Interviewer: The target is a cyclic nucleotide-binding domain-containing protein from Bellilinea, with this sequence: MSTAEFRNFSIFEGLSPAKIEWLASQFEQQWLPANHTIFRQGDSADYLYLLATGKVIIRYKPYDGPPLTVATIQPGEIFGWSAVLGRHIYTSAAVTLEPSRLYRILGSRLQTVCDECPETGAMLYQRLARVAGEQKKTFAYRERVVAGTDFQYG

The starting design is a 93-residue minibinder: LADFVNELPQAIRNGGKPPTFDEDYVLDEDDPMDRESLLKYLRRYRRQILALMKKEGFSAEQRALAKKVMIAAFKKYVKKRLGEDVTDEDLEN

This is the structural model for those sequences.
């Protein structure tokens, strides 16, 4: 929809206005109420998401424990990267905390788009891998801190 | 239903015929299974979407169209999920 809004996402930084306009046309926009489940842990990971307004939490349910909030997604951030990286299964749930507007793209569509423009595609995948690595690191750290706290109490 | 409702404001902004909810949409496992909880959930859903549309500059006419389309879709959804007919009044506050 809005190409100006797309410039605010850091993964598109440095792209020409024409490339941003083309990329923006590939995304669908969604309008969600609060407390809406966007995807569940274990679901087939079909979509990558960009949060435009609102707030989204990432929840992880350990096998034998209560769900844990492992990340809070702010406007301008991405989530659901399993759709484009890894095994195409969401490893956590995503739920809106407040009414939210977001963009989404099928991972297969993003791959096609990136294949059509290999230089831009390589750059986008590198940026996505960096974000995914940072989120995995934060997730692993928070899980370890919670588990360490549980061991200390139990 | 969620995919239909969540994309409705963009379809209205683009113009043309408003989309119609097709009964082949997949049911959302998280939606309530009892009548009263489902109606409360759908009313809240509608109100929050309309409030977002107002915040984002949709006209009164566009929001009225969205409301009408959502109510029609919600009636079909309640019928599919619970086997029950509901009225427009059941879905309006």
């Amino acid at each position: 929809m809005s190409t100006a809004e797309f410039r605010n996402f850091s993964i598109f930084e440095g792209l020409s206005p024409a490339k941003i306009e083309w990329l923006a046309s590939q995304f669908e926009q969604q309008w969600l109420p609060a407390n809406h489940t966007i995807f569940r842990q274990g679901d087939s990971a079909d979509y990558l998401y960009l949060l435009a307004t609102g707030k989204v939490i990432i929840r992880y349910k350990p096998y034998d424990g209560p769900p844990l909030t492992v990340a809070t997604i702010q406007p301008g951030e991405i989530f659901g990267w399993s759709a484009v990286l890894g095994r195409h299964i969401y490893t956590s749930a995503a739920v809106t905390l407040e009414p939210s507007r977001l963009y989404r793209i099928l991972g297969s569509r993003l791959q096609t788009v990136c294949d059509e423009c290999p230089e831009t595609g390589a750059m986008l995948y590198q940026r996505l891998a960096r974000v995914a690595g940072e989120q995995k690191k934060t997730f692993a750290y928070r899980e370890r801190v919670v588990a360490g706290t549980d061991f200390q109490y139990g | 239903l969620a995919d239909f409702v969540n994309e409705l404001p963009q379809a209205i902004r683009n113009g043309g015929k408003p989309p119609t909810f097709d009964e082949d949409y997949v049911l959302d496992e998280d939606d309530p299974m009892d009548r009263e909880s489902l109606l409360k959930y759908l009313r809240r859903y509608r109100r929050q979407i309309l409030a977002l549309m107002k915040k984002e500059g949709f006209s009164a006419e566009q929001r009225a169209l969205a409301k009408k389309v959502m109510i029609a879709a919600f009636k079909k959804y309640v019928k599919k999920r619970l086997g029950e007919d509901v009225t427009d009044e059941d879905l309006e506050n």

How does it sit on the target?

Designer: The predictions give it no reliable placement. All the structures here are computed, and whether a mutation helps, harms or leaves binding alone is also calculated, not measured. Each mutant is built on and compared with the baseline, the best design so far.

Interviewer: What happens with N6S, in the binder's first helix?

Designer: Without a settled pose, N6 has no contacts to describe. Predicted binding is greatly improved, and this mutant becomes the baseline. S6 rests against target Q30 and hydrogen bonds to it, while its backbone bonds to the backbone of target W31. The smaller side chain probably lets the helix come close to that target strand.

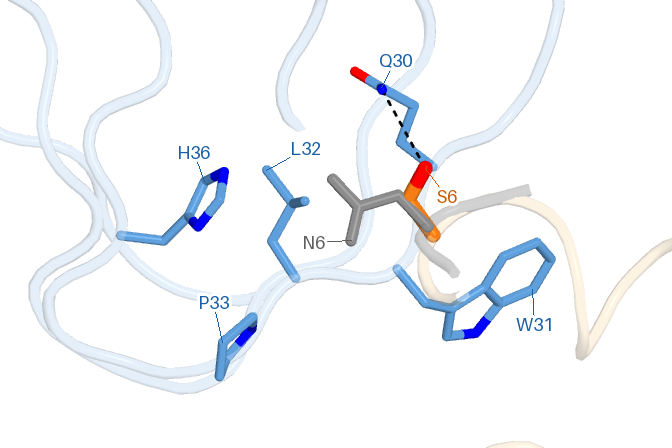
N6S beside target Q30, W31 and L32, with the old side chain gray, the new one orange and target residues blue. Throughout, dashed lines are the polar contacts of just the one model drawn; a bond that most other predictions lack is treated as absent in the text.

Interviewer: And Q10N, one turn along the helix?

Designer: Q10 hydrogen bonds to target Q29. The mutant is a better predicted binder, so the mutation is kept. N10 bonds to both the side chain and backbone of target Q29, and to target W31. The same amide on a shorter stem seems better placed to reach these partners.

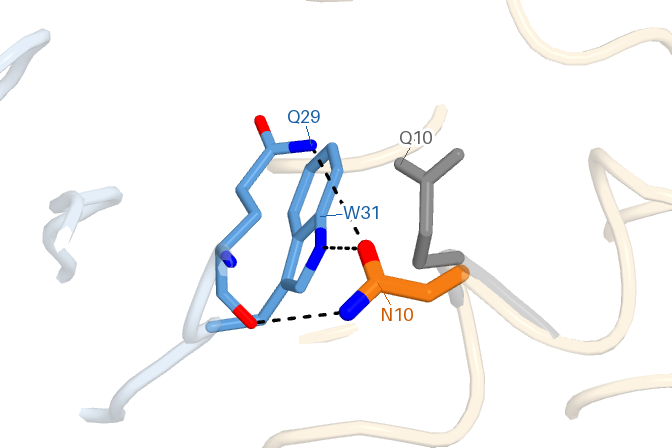
Q10N with target Q29 and W31.

Interviewer: What about E92L, in the fourth helix?

Designer: E92 makes no lasting contact with the target. Predicted binding is essentially unchanged, and the baseline keeps its glutamate. Leucine finds no steady partner either, which is probably why trading a charge for a hydrophobic group matters so little.

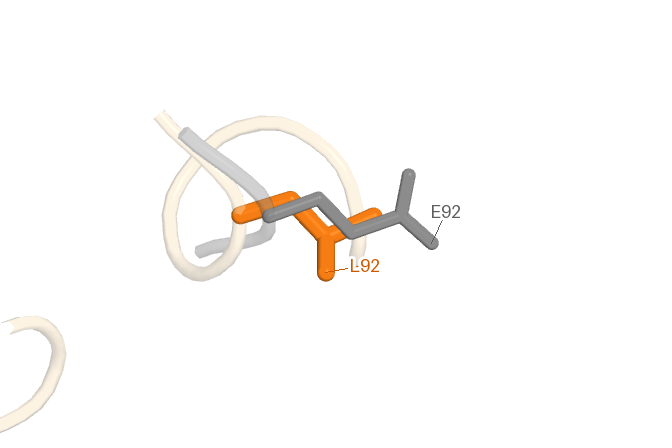
E92L, with no target residue near enough to show.

Interviewer: How does L52S fare, in the second helix?

Designer: L52 lies against target W31, P99 and S100. The mutant is expected to be a much weaker binder, and leucine stays. With serine, the binder can no longer be placed reliably. A small polar group presumably cannot cover the nonpolar surface offered by the tryptophan and proline rings.

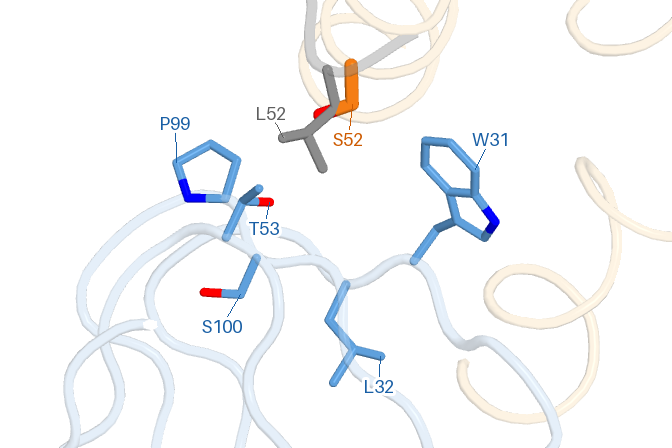
L52S among target W31, P99 and S100.

Interviewer: Back in the first helix, what does R13D do?

Designer: R13 only grazes target Q29 and W31. Predicted binding is sharply reduced, so the mutation is dropped. D13 holds no steady contact, and the binder shifts. Binder Y41 now hydrogen bonds to target H36, binder Y45 bonds to the backbone of target W31, and binder M53 leans on that tryptophan. But binder S6 and N10 lose their bonds to the target backbone. Those losses may outweigh both the gains and the separation of binder E7 from the like-charged target E28. Arginine's light contacts do not explain why the pose moves.

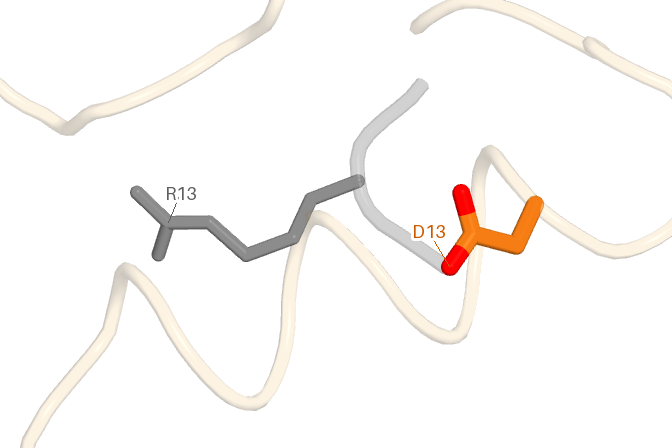
R13D, with the baseline binder overlaid on the mutant's pose and no target residue near enough to show.

Interviewer: What about E56Y, in the second helix?

Designer: E56 presses against target W31 and R101 and forms a salt bridge with that arginine. This mutant is a far poorer predicted binder and is set aside. No dependable pose remains. Tyrosine removes the negative charge and adds a bulky ring, and either could be responsible.

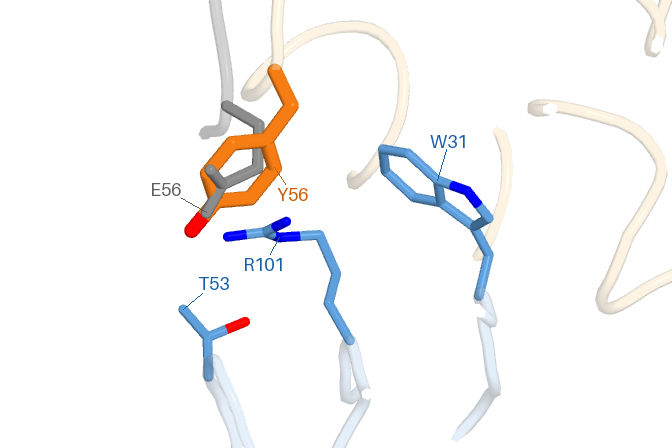
E56Y with target W31, T53 and R101.

Interviewer: And E56M at the same position?

Designer: It replaces the same salt-bridging glutamate with a flexible, neutral chain. Predicted binding is again greatly reduced, and E56 stays. The binder's position becomes uncertain here too. Since methionine is much closer to glutamate in size, the lost charge looks like a better explanation than bulk alone.

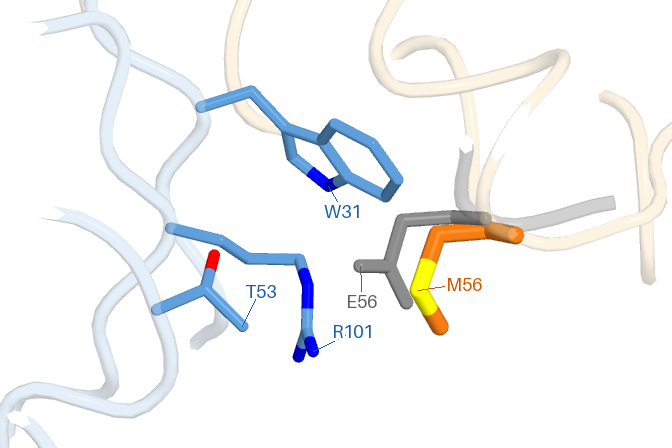
E56M with target W31, T53 and R101.

Interviewer: What does L52K do?

Designer: It changes the leucine that meets target W31, P99 and S100. A much weaker binder is expected, so the baseline stands. The mutant has no clear docking position. Lysine has a long hydrocarbon stem, but it is unbranched and ends in a charge. Together with serine, it suggests that this spot needs hydrophobic bulk and that length alone is not enough.

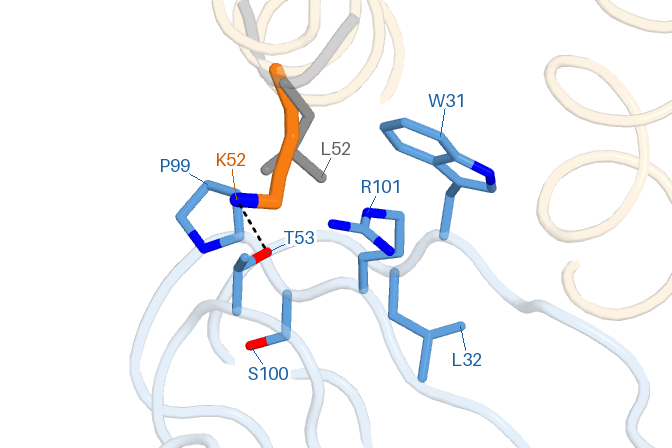
L52K near target W31, P99, S100 and R101.

Interviewer: And E56R?

Designer: The glutamate paired with target R101 gives way to a positive residue. Predicted binding is heavily reduced, and the mutation is not kept. Again there is no trustworthy pose. The two arginines may repel each other, but losing the salt bridge is the likely cause common to tyrosine, methionine and arginine.

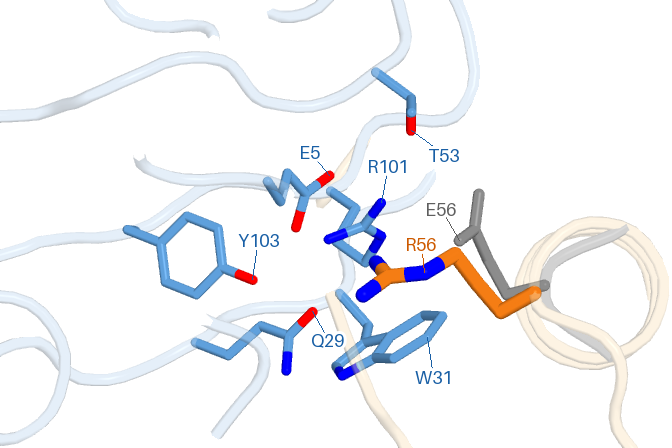
E56R overlaid on the baseline's pose, with target residues including W31, T53 and R101.

Interviewer: What happens with P9V, in the first helix?

Designer: P9 sits against target W31. Predicted binding is improved, and V9 joins S6 and N10 in the baseline. Valine touches the same tryptophan, so the differences lie nearby. Binder D3 gains a hydrogen bond to target Q30 and a salt bridge with target R104. Binder S6 trades its backbone-to-backbone bond with target W31 for another hydrogen bond to that backbone. Binder E7 is no longer close to target E28, while binder N10 loses its bond to the side chain of target Q29. Proline lacks a backbone amide hydrogen and tends to distort helices, so replacing it may let this helix settle better.

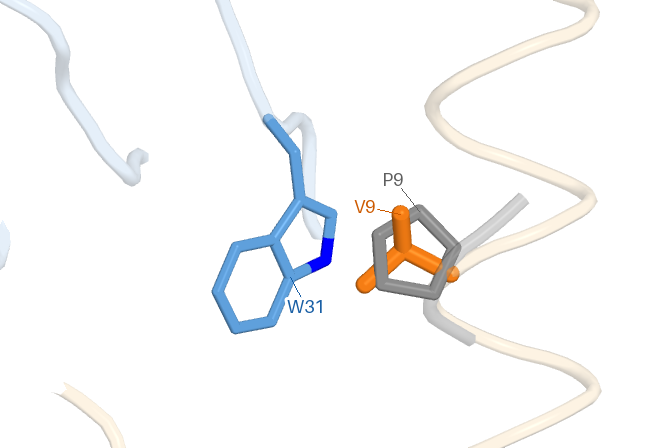
P9V beside target W31.

Interviewer: How about K76A, in the third helix?

Designer: K76 has no persistent partner on the target. The mutation leaves predicted binding about the same and is not carried forward. Alanine has no partner either, consistent with a position outside the interface.

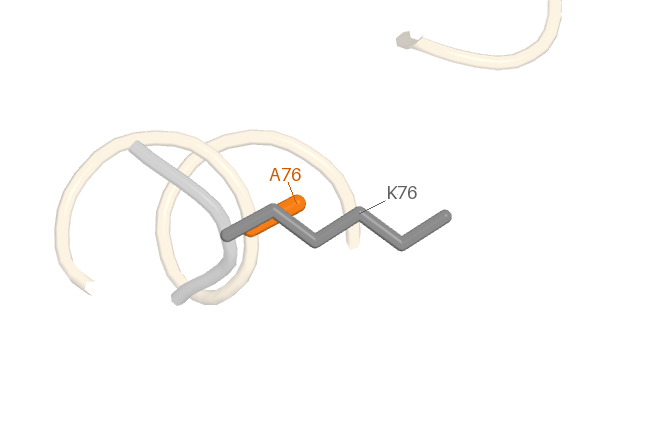
K76A, with no target residue near enough to show.

Interviewer: What does S6T do?

Designer: S6 rests on target Q30 and bonds to the backbone of target W31. The mutant is a poorer predicted binder, so serine stays. Threonine keeps both contacts, and binder K55 now touches target T53. However, binder D3 loses its links to target Q30 and R104, and binder Q48 comes off target P33. The extra methyl group may nudge the binder enough to cost contacts elsewhere.

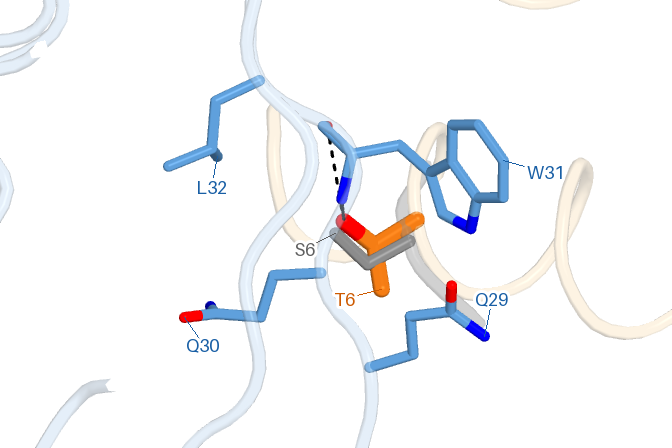
S6T with target Q29, Q30, W31 and L32.

Interviewer: And N10E?

Designer: N10 hydrogen bonds to the backbone of target Q29 and to target W31. Predicted binding is reduced, and asparagine is retained. E10 still bonds to the tryptophan but merely lies against Q29, and binder E56 loses its packing against target R101. Glutamate and the original glutamine are both longer than asparagine and both miss the backbone bond, so reach probably matters.

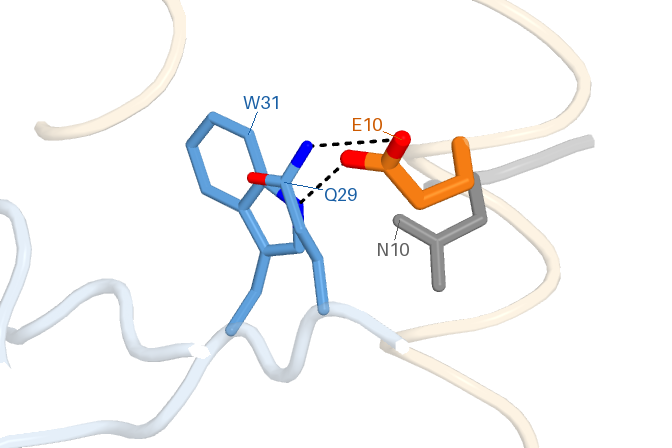
N10E with target Q29 and W31.

Interviewer: What about Y45R, in the second helix?

Designer: Y45 lies against target P33. This mutant is expected to be a weaker binder, leaving the baseline as it is. Arginine still touches the proline, and binder D30 even gains a salt bridge with target R40. The contacts alone do not explain the result, though aromatic rings often stack favorably on proline.

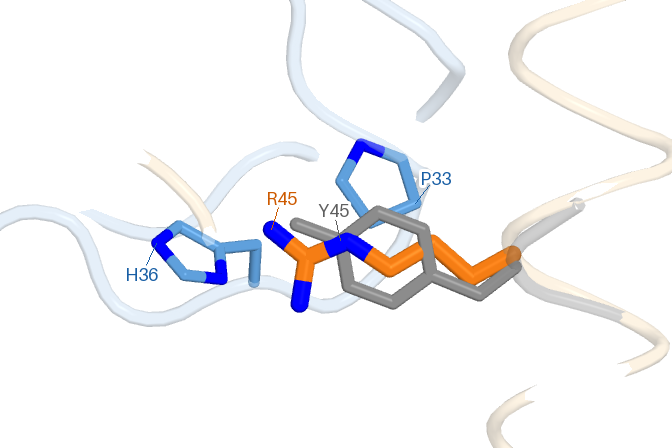
Y45R with target P33 and H36.

Interviewer: And Y45Q?

Designer: Here a neutral amide replaces the tyrosine on target P33. Predicted binding is reduced, and tyrosine stays. Glutamine keeps the proline contact, and the same bridge between binder D30 and target R40 appears. With charged and neutral replacements both falling short, the missing ring is the likelier cause.

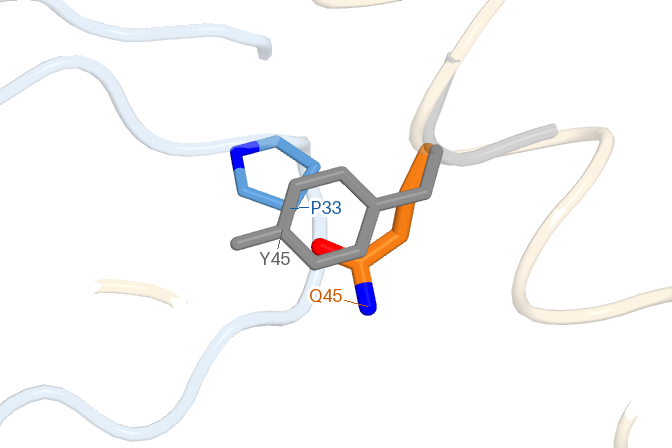
Y45Q beside target P33.

Interviewer: Which design comes out best overall?

Designer: The one carrying N6S, P9V and Q10N. It is a far better predicted binder than the start, with a confidently modelled interface. Its sequence is: LADFVSELVNAIRNGGKPPTFDEDYVLDEDDPMDRESLLKYLRRYRRQILALMKKEGFSAEQRALAKKVMIAAFKKYVKKRLGEDVTDEDLEN

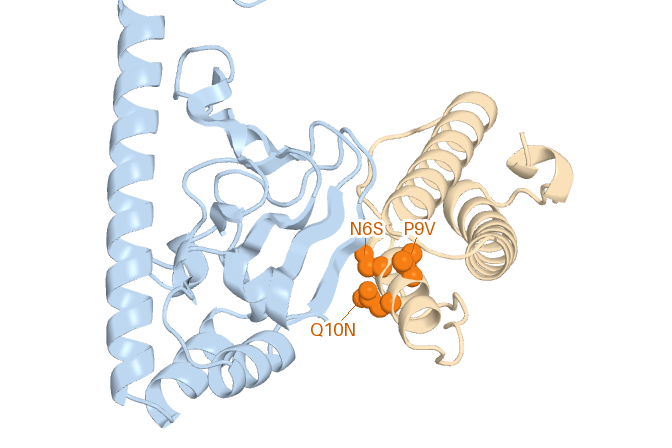
The whole final complex, with the target pale blue, the binder pale orange and the side chains changed by N6S, P9V and Q10N as orange spheres.

Interviewer: So what does this target want from a binder?

Designer: The predictions favor two helices gathered around target W31, which is contacted by binder V9, R13, I49, L52 and E56, plus F58 from a loop.

On the binder's first helix, they favor short polar side chains that reach the backbone of the target strand: serine at 6 and asparagine at 10. Valine is preferred to proline at 9, and arginine to aspartate at 13. Binder D3 pairs with target R104, though no mutant tests it directly.

On the second helix, they favor an aromatic ring at 45 against target P33, hydrophobic leucine at 52 against target W31 and P99, and a negative charge at 56 facing target R101. Binder Q48, also untested, touches both prolines and bonds to the backbone of target A34.

The changes most worth avoiding, by these predictions, are a polar or charged residue at 52, loss of the glutamate at 56 and aspartate at 13. Even one extra carbon at 6 or 10 can reduce predicted binding, while the mutations away from the interface, at 76 and 92, offer no clear gain.